# Antibody Fv variants against a Pseudonocardia carrier domain

The target was a carrier domain-containing protein from Pseudonocardia.

Target sequence: MTTLTDDDARAIVLDALRAVAPGPELDALGPHDDLRDTLGLDSLDFLAVVRRVSERSGRRIEEDDYGRLGDLEGWVALLAGGG

Starting Fv, numbered sequentially along each chain: VH: EVQLVESGGGLVQPGGSLRLSCAASGFTLHYDLMNWVRQAPGKGLEWVGEIFDVPVFDTTHYAESVKGRFTISRDDSKNSLYLQMNSLKTEDTAVYYCARLTVELLSDDGLEFGFDPWGQGTTVTVSS VL: DIVMTQTPLSLSVTPGQPASISCKSSQSLPRSRIHSPMNWVLQKPGQSPQRLIYEDPKRVSGVPDRFSGSGSGTDFTLKISRVEAEDVGVYYCMQFRRPKTFGQGTKLEIK

Predicted structure:
Amino acid sequence: MTTLTDDDARAIVLDALRAVAPGPELDALGPHDDLRDTLGLDSLDFLAVVRRVSERSGRRIEEDDYGRLGDLEGWVALLAGGG
Amino acid sequence: EVQLVESGGGLVQPGGSLRLSCAASGFTLHYDLMNWVRQAPGKGLEWVGEIFDVPVFDTTHYAESVKGRFTISRDDSKNSLYLQMNSLKTEDTAVYYCARLTVELLSDDGLEFGFDPWGQGTTVTVSS
Amino acid sequence: DIVMTQTPLSLSVTPGQPASISCKSSQSLPRSRIHSPMNWVLQKPGQSPQRLIYEDPKRVSGVPDRFSGSGSGTDFTLKISRVEAEDVGVYYCMQFRRPKTFGQGTKLEIK
């Protein structure tokens, strides 16, 4: 299990989000913006992001973690070991 | 082993209601993207709808042909998925399958989606 | 809705010979770098549908050597290099954007 800095975690998540929803909404994304509503993500996009982030971070993301992953801050907290 | 088993099919009159069940074993249903797919006699596959009911997303989606009449839900205590079918029509006659969406990692960091597993199906007949 | 159109709808093949099934989408299905736009499903006689595992240049391992998939945009192809009796059934292509849709199916028969 790899613990990342906040900046490293954020970069991984933003890269994964850019692969499914590139554009100005992503460029202006705030840490507490609802990812689904802001980026127009469907459930398939979410699963794609989860898989990509898991591969890039080396972190296994379990189904129980999904509830924390509605905004960028939740993603960063999960990956950076902040819990 | 990961398994899905549908039940609750039967004969019902037009305008009637029926509830289908899909029992999951070998995995926890709660956080998976689950789908209902149907197949009318002698016809191809038709997607009916999906549920991805996690706290952040809490969403269901339906094919236009069933929207407003069918409702997908689940019961975590029974690890089961349900399809409530109301205002049934003869064109709803079909074998109904539940299926789990899977995500497979490809060698170029790409992902492939697919339905795996599928249940064995339960038959609904809507007839006067 | 994205319409998936398969050709042919029926295919009769001598065992050991190749087979090819085409699937065209009514809209481009661009492949993003982190997900595939479509998949193939097989329904053998008297059975429920099952996910078809097929060779793709990007797949890591465990890939059957007789089934391969290719294509992008609107045109996709499934090839079977040597048809065997166990390959009999109906093959569907499907795409995953909402609403999810399937092709009409291609029935593969021996002979």
């Amino acid at each position: 299990m790899t613990t990342l800095t906040d900046d490293d975690a954020r970069a991984i998540v933003l890269d994964a989000l850019r692969a499914v929803a590139p554009g100005p909404e992503l460029d202006a994304l705030g840490p507490h913006d609802d990812l689904r509503d802001t980026l127009g993500l469907d459930s398939l996009d979410f699963l794609a992001v989860v898989r990509r982030v898991s591969e890039r971070s080396g972190r296994r993301i379990e189904e129980d973690d999904y509830g924390r992953l509605g905004d960028l801050e939740g993603w960063v907290a999960l990956l950076a070991g902040g819990g | 082993e990961v398994q899905l088993v549908e039940s609750g099919g039967g004969l019902v009159q037009p305008g009637g209601s029926l509830r289908l069940s899909c029992a999951a074993s070998g995995f926890t249903l709660h956080y998976d993207l689950m789908n209902w797919v149907r197949q009318a006699p002698g016809k191809g596959l038709e997607w009916v709808g999906e549920i991805f009911d996690v706290p952040v997303f809490d969403t269901t989606h339906y094919a236009e042909s069933v929207k407003g009449r069918f409702t997908i839900s689940r019961d975590d205590s029974k690890n089961s998925l349900y399809l409530q079918m109301n205002s049934l029509k003869t064109e709803d006659t079909a074998v109904y399958y539940c299926a789990r969406l899977t995500v497979e990692l490809l060698s170029d960091d790409g992902l492939e989606f697919g339905f795996d597993p599928w249940g064995q199906g339960t038959t609904v007949t809507v007839s006067s | 809705d994205i319409v998936m159109t398969q050709t042919p709808l029926s295919l009769s093949v001598t065992p050991g010979q190749p087979a090819s099934i085409s699937c065209k989408s009514s809209q481009s299905l661009p492949r993003s770098r982190i997900h595939s736009p479509m998949n193939w499903v097989l329904q053998k006689p008297g059975q429920s549908p099952q996910r078809l595992i097929y060779e793709d240049p990007k797949r890591v391992s465990g890939v059957p050597d007789r089934f391969s998939g290719s294509g992008s945009g609107t045109d996709f192809t499934l090839k079977i290099s040597r048809v065997e009796a166990e390959d009999v059934g109906v093959y569907y292509c499907m795409q995953f954007r909402r609403p999810k849709t399937f092709g009409q199916g291609t029935k593969l028969e021996i002979k």

All structures and binding outcomes here were computed, not measured.

## The VH loops and CDR-L1

Trial 1 made VH F57->M/L111->T. VH F57 had touched target R36 and F46, and VH L111 target A48 and R51. The variant scored level with its parent, the starting design, which was retained. Methionine kept the packing without a backbone hydrogen bond to target R36, while threonine only grazed target A48. New salt bridges from VL R97 to target D42 and D45 may have compensated.

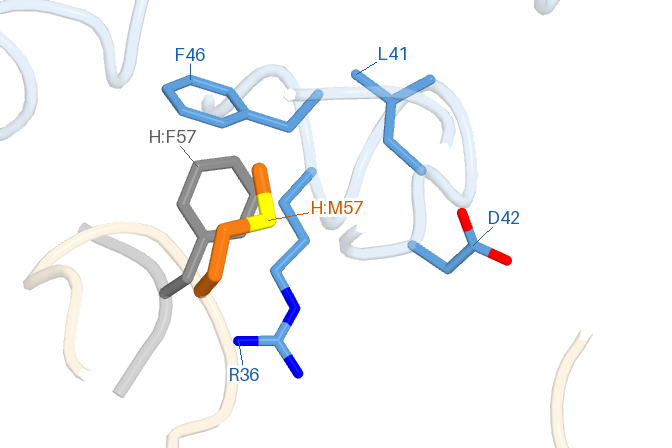
VH F57->M near target R36, L41, D42 and F46, with the old side chain gray, the new orange and target residues blue. The close-ups each come from a single predicted structure, whose polar contacts are dashed; the text follows the consensus of the predictions, so the two can differ.

Trial 2 made VH P55->T/V56->W, at CDR-H2 residues resting on target G67 and G70, respectively. The score hardly moved, and the parent stayed. Tryptophan spread onto target R36, F46 and L69, but threonine made little contact, so gain and loss possibly cancelled.

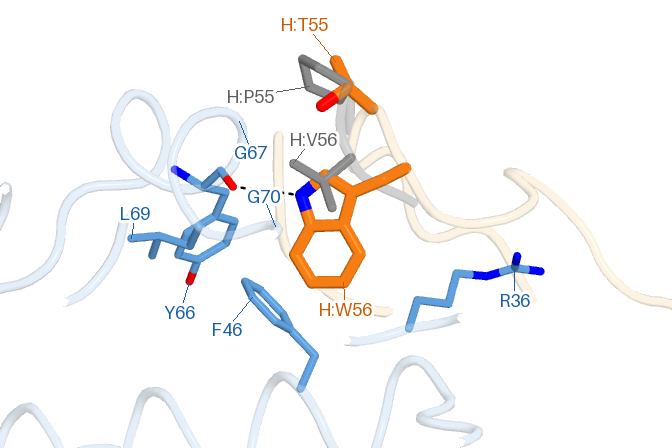
VH P55->T/V56->W with target R36, F46, Y66, G67, L69 and G70.

Trial 3 combined VH L105->Y/VL I34->V. The leucine had lain against target E55, the isoleucine against target A19, V20, A48 and R52. Predicted binding was about equal, and neither mutation was kept. In a shifted pose, tyrosine reached target A19 and R52, perhaps replacing packing that valine gave up.

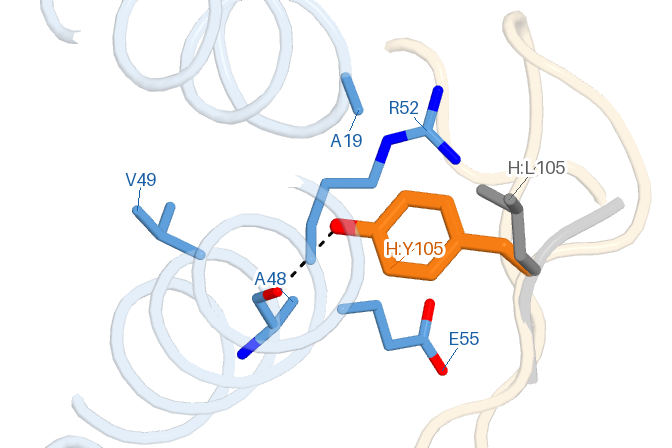
VH L105->Y with target A19, A48, R52 and E55, the old binder superimposed on the new pose.

Trial 4 made VL I34->W/H35->Y. Beside the isoleucine's patch, VL H35 had only brushed target V20, D45 and A48. This was a better predicted binder and became the parent. Tyrosine packed against target V20 and A48 and hydrogen-bonded to D45, while tryptophan held only target A19 and R52. VL R97 gained salt bridges to target D42 and D45. Tyrosine's ring and hydroxyl plausibly suited this partly nonpolar, partly acidic surface, though the mutations were not separated.

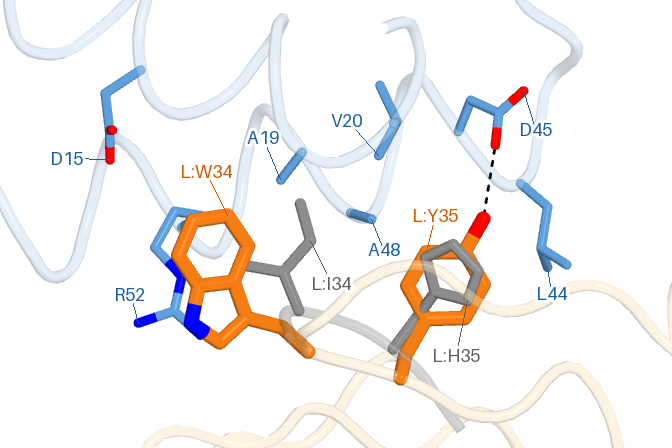
VL I34->W/H35->Y with target A19, V20, D45, A48 and R52.

Trial 5 paired VH D58->R/VL W34->I. The aspartate had no stable contact, and the tryptophan had touched target A19 and R52. The variant scored far above the parent and replaced it. Isoleucine recovered target V20 and A48, VH R58 formed a backbone hydrogen bond to target R36, and VH P55 and V56 gained packing around target F46, Y66 and G67. A better-seated CDR-H2, the restored isoleucine or both could have been responsible.

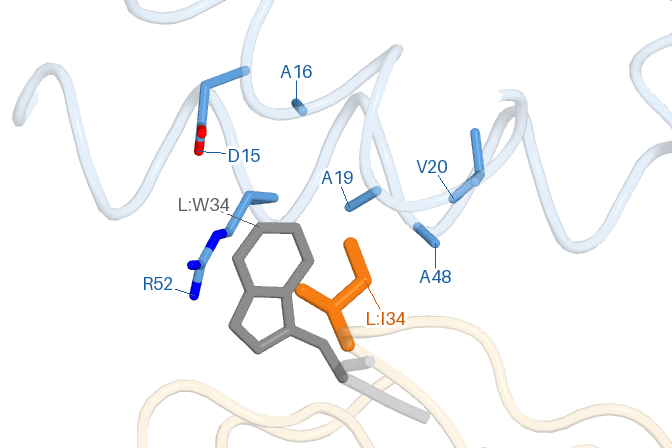
VL W34->I with target A19, V20, A48 and R52.

## Along the target helix from S43 to R56

Trial 6 made VH L33->F/L111->V. The first leucine had contacted target L47, the second target A48 and R51. The result was far inferior by the score and was dropped. Phenylalanine added target S43 and valine kept both partners, so packing did not explain the loss. VH D32 came near target E63, a possible source of repulsion.

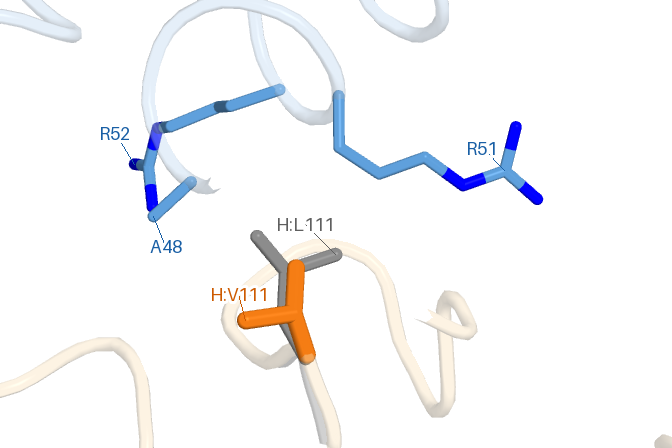
VH L111->V with target A48, R51 and R52.

Trial 7 combined VH F113->Y/VL I34->N. The phenylalanine had sat on target L44, the isoleucine on target A19, V20, A48 and R52. The variant roughly tied with the parent, which stayed. Tyrosine added a hydrogen bond to the backbone of target L44, asparagine kept only target A19 and R52, and VL Y35 lost a hydrogen bond to target D45. These changes may have balanced.

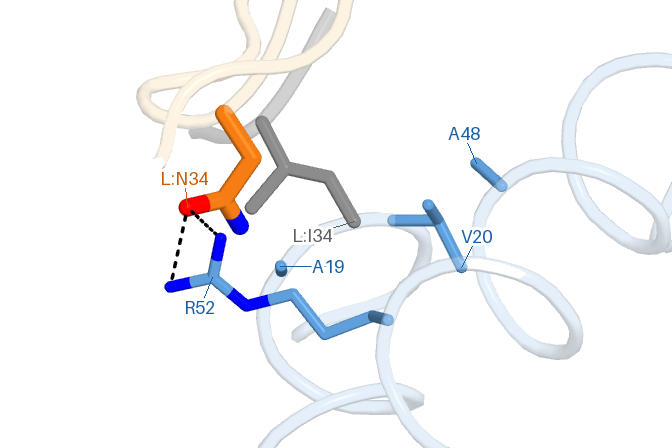
VL I34->N with target A19, V20, A48 and R52.

Trial 8 made VH V103->W/VL R33->N. The valine had touched target R51, while the arginine had a salt bridge to target D15, plus packing and a backbone hydrogen bond with A19. This much poorer predicted binder was discarded. Tryptophan found no additional partner, asparagine lost both polar interactions, and VH L33 and L105 left target L47 and E55. Added bulk may have disturbed the fit, but neither mutation was isolated.

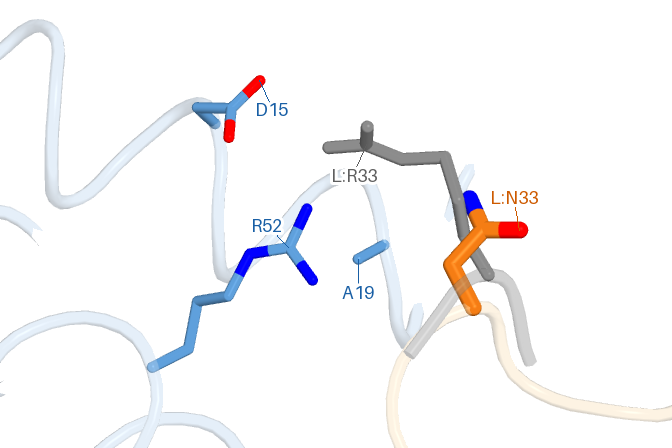
VL R33->N with target D15, A19 and R52.

## CDR-H2 and the surface around target F46

Trial 9 made VH T28->V/F52->V. The threonine had no lasting contact, whereas the phenylalanine had covered target S43, F46 and L47. The pair scored far below the parent and was not kept. VH V28 remained off the target, VH V52 reached only target S43, and VH V56 lost target L69 and G70. Removing a ring from a hydrophobic surface was a plausible cause, though untested alone.

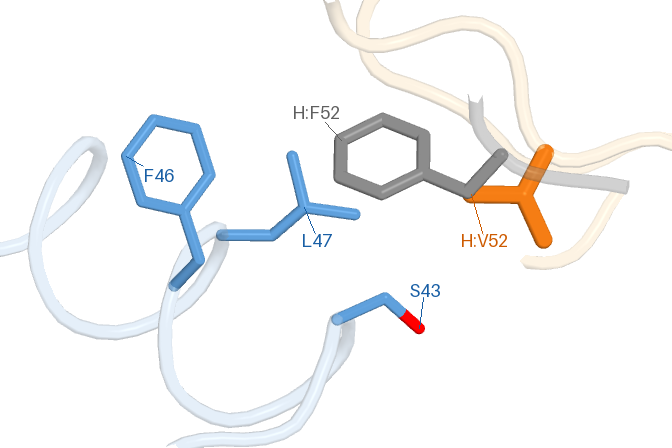
VH F52->V with target S43, F46 and L47.

Trial 10 made VH P55->N/T59->D. The proline had rested on target Y66 and G67, and the threonine had skimmed target R36. The variant was inferior by the score, so the parent stood. Aspartate formed a salt bridge to target R36, but asparagine had no steady partner and VH V56 lost target F46 and L69. The charge pair apparently did not repay the lost packing.

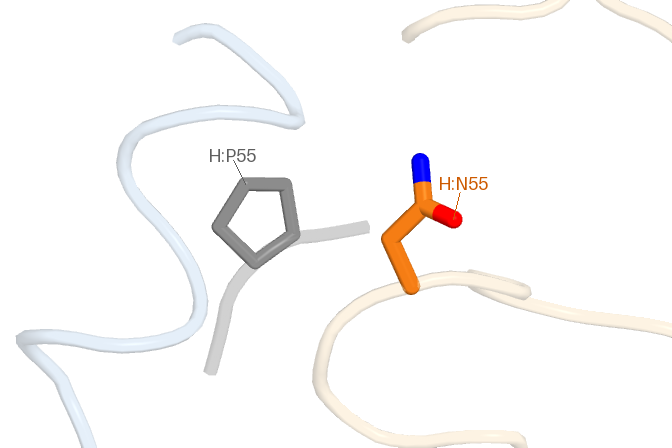
VH P55->N, the old binder superimposed on the new pose, with no target residue near enough to draw.

Trial 11 made VH P55->E/F57->M. The proline had touched target Y66 and G67, the phenylalanine target R36, L41, D42, S43 and F46. This poorer predicted binder was set aside. Methionine preserved those partners, while glutamate only grazed target G67. Since the methionine had been tolerated in trial 1, lost proline packing seemed the likelier reason, although the backgrounds differed.

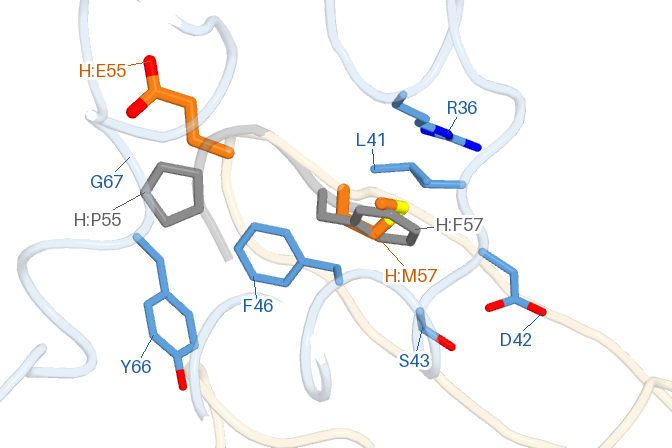
VH P55->E/F57->M with target R36, S43, F46, Y66 and G67.

Trial 12 made VH L33->H/V56->N. The leucine had met target L47, and the valine target F46, G67, L69 and G70. The variant scored below the parent and was dropped. Histidine hydrogen-bonded to target S43 instead, and asparagine retained only target G70. Polar side chains probably matched this largely nonpolar surface less well.

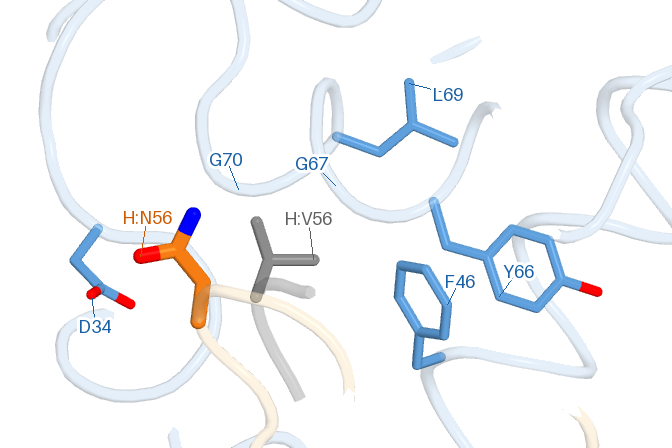
VH V56->N with target F46, G67, L69 and G70.

## The patches around target V20 and F46

Trial 13 combined VH L111->W/VL R33->N. The leucine had contacted target A48 and R51, the arginine target D15 and A19. Superior by the score, this became the parent. Tryptophan spanned target A19, V20, A48 and R52 and hydrogen-bonded to the A48 backbone. Asparagine had no steady contact, VL I34 left target A19 and V20, and VH H30 gained a hydrogen bond to target E63. The large indole appeared to take over from CDR-L1, though removing a positive charge from around target R52 may also have helped.

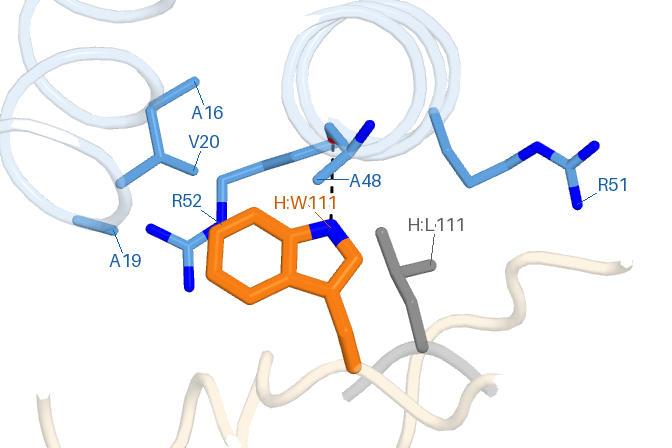
VH L111->W with target A19, V20, A48, R51 and R52.

Trial 14 made VL S32->I/N33->R, at two residues without stable target contacts. It scored below the parent, which was retained. Isoleucine stayed off the target. Arginine hydrogen-bonded to the backbone of target V20, but VL R31 lost its own bond there and VL Y35 lost packing on target V20 and A48, suggesting an unfavorable loop rearrangement.

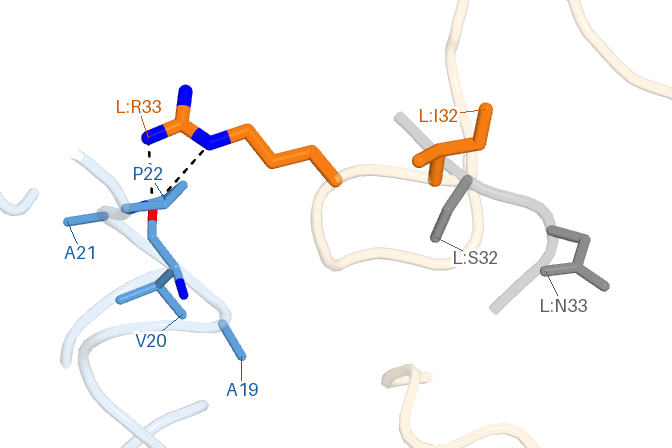
VL S32->I/N33->R with target A19, V20, A21 and P22, the old binder superimposed on the new pose.

Trial 15 made VL N33->R/Y35->H. The asparagine had no partner, while the tyrosine had packed against target V20, D45 and A48 and hydrogen-bonded to the D45 side chain and backbone. The variant was a poorer predicted binder and was not kept. Arginine made no lasting contact, and histidine scarcely reached target V20 and D45. It was probably too short to replace tyrosine, although the arginine could have shared the cost.

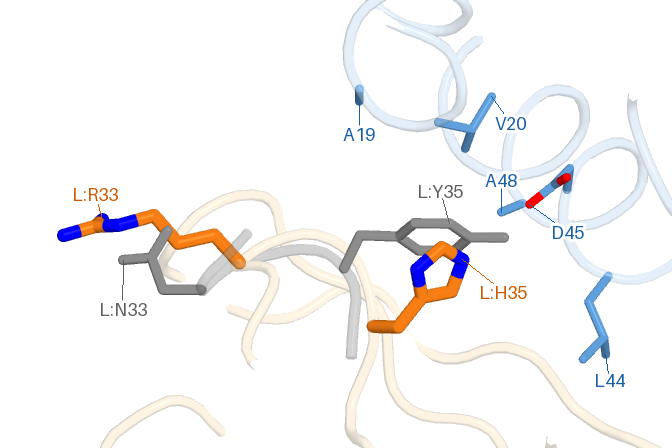
VL N33->R/Y35->H with target A19, V20, L44, D45 and A48.

Trial 16 made VH V56->A/W111->M. The valine had touched target F46, G67, L69 and G70, the tryptophan target A19, V20, A48 and R52. The pair was far inferior by the score and was discarded. Alanine held only target F46. Methionine touched target A48, R51 and R52 but lost A19, V20 and the hydrogen bond. Smaller side chains likely left both patches underfilled.

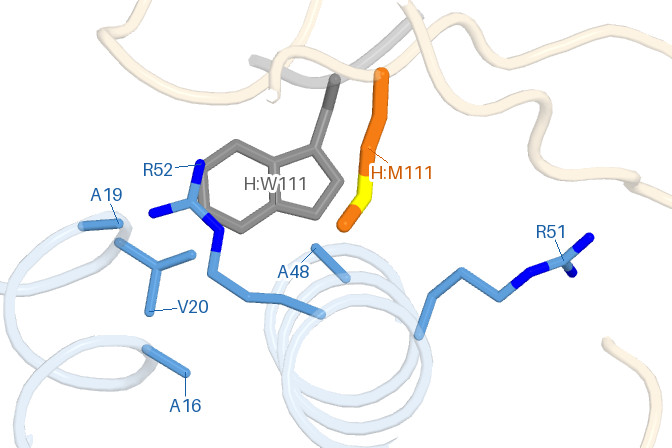
VH W111->M with target A19, V20, A48, R51 and R52.

Trial 17 combined VH F57->D/VL Y35->N. The phenylalanine had covered target R36, L41, D42, S43 and F46, the tyrosine target V20, D45 and A48. This scored far below the parent, which stayed. Aspartate offered only a hydrogen bond to target S43, and asparagine lost contact. Stripping aromatic packing from two sites probably explained the drop, in unknown shares.

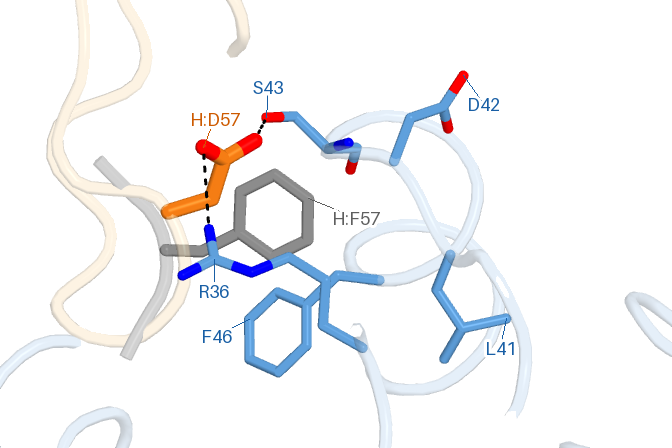
VH F57->D with target R36, L41, D42, S43 and F46.

## The whole interface

The best design came from trial 13 and was a far better predicted binder than the start. It carried VH D58->R/L111->W and VL R33->N/H35->Y.

Final sequence: VH: EVQLVESGGGLVQPGGSLRLSCAASGFTLHYDLMNWVRQAPGKGLEWVGEIFDVPVFRTTHYAESVKGRFTISRDDSKNSLYLQMNSLKTEDTAVYYCARLTVELLSDDGWEFGFDPWGQGTTVTVSS VL: DIVMTQTPLSLSVTPGQPASISCKSSQSLPRSNIYSPMNWVLQKPGQSPQRLIYEDPKRVSGVPDRFSGSGSGTDFTLKISRVEAEDVGVYYCMQFRRPKTFGQGTKLEIK

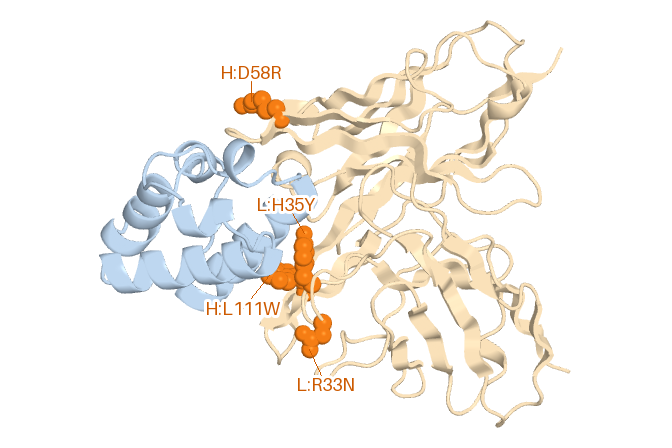
The final complex, with the target pale blue, the binder pale orange and side chains differing from the start as orange spheres.

The predictions favored hydrophobic coverage of the target's S43 to R56 helix and its flanks. Around target F46, L47 and Y66 to G70, that meant aromatic VH F52, a large nonpolar residue at VH 57, and nonpolar VH L33, P55 and V56. Around target V20 and A48, it meant rings that also donate hydrogen bonds: VH W111 and VL Y35. VH L101, VH F113 and VL F96 covered target L44, while VL R97 paired with target D42 and D45, and VH E104 with target R51. VH R58 and VL N33 accompanied gains, but their individual roles remained unresolved.

Because mutations came in pairs, each preference was an inference. The predictions argued against small or polar replacements in the CDR-H2 hydrophobic cluster, shortening VH W111 or VL Y35, and bulk that reached no new surface, as at VH 103. They favored polar interactions that came with packing over those gained at its expense.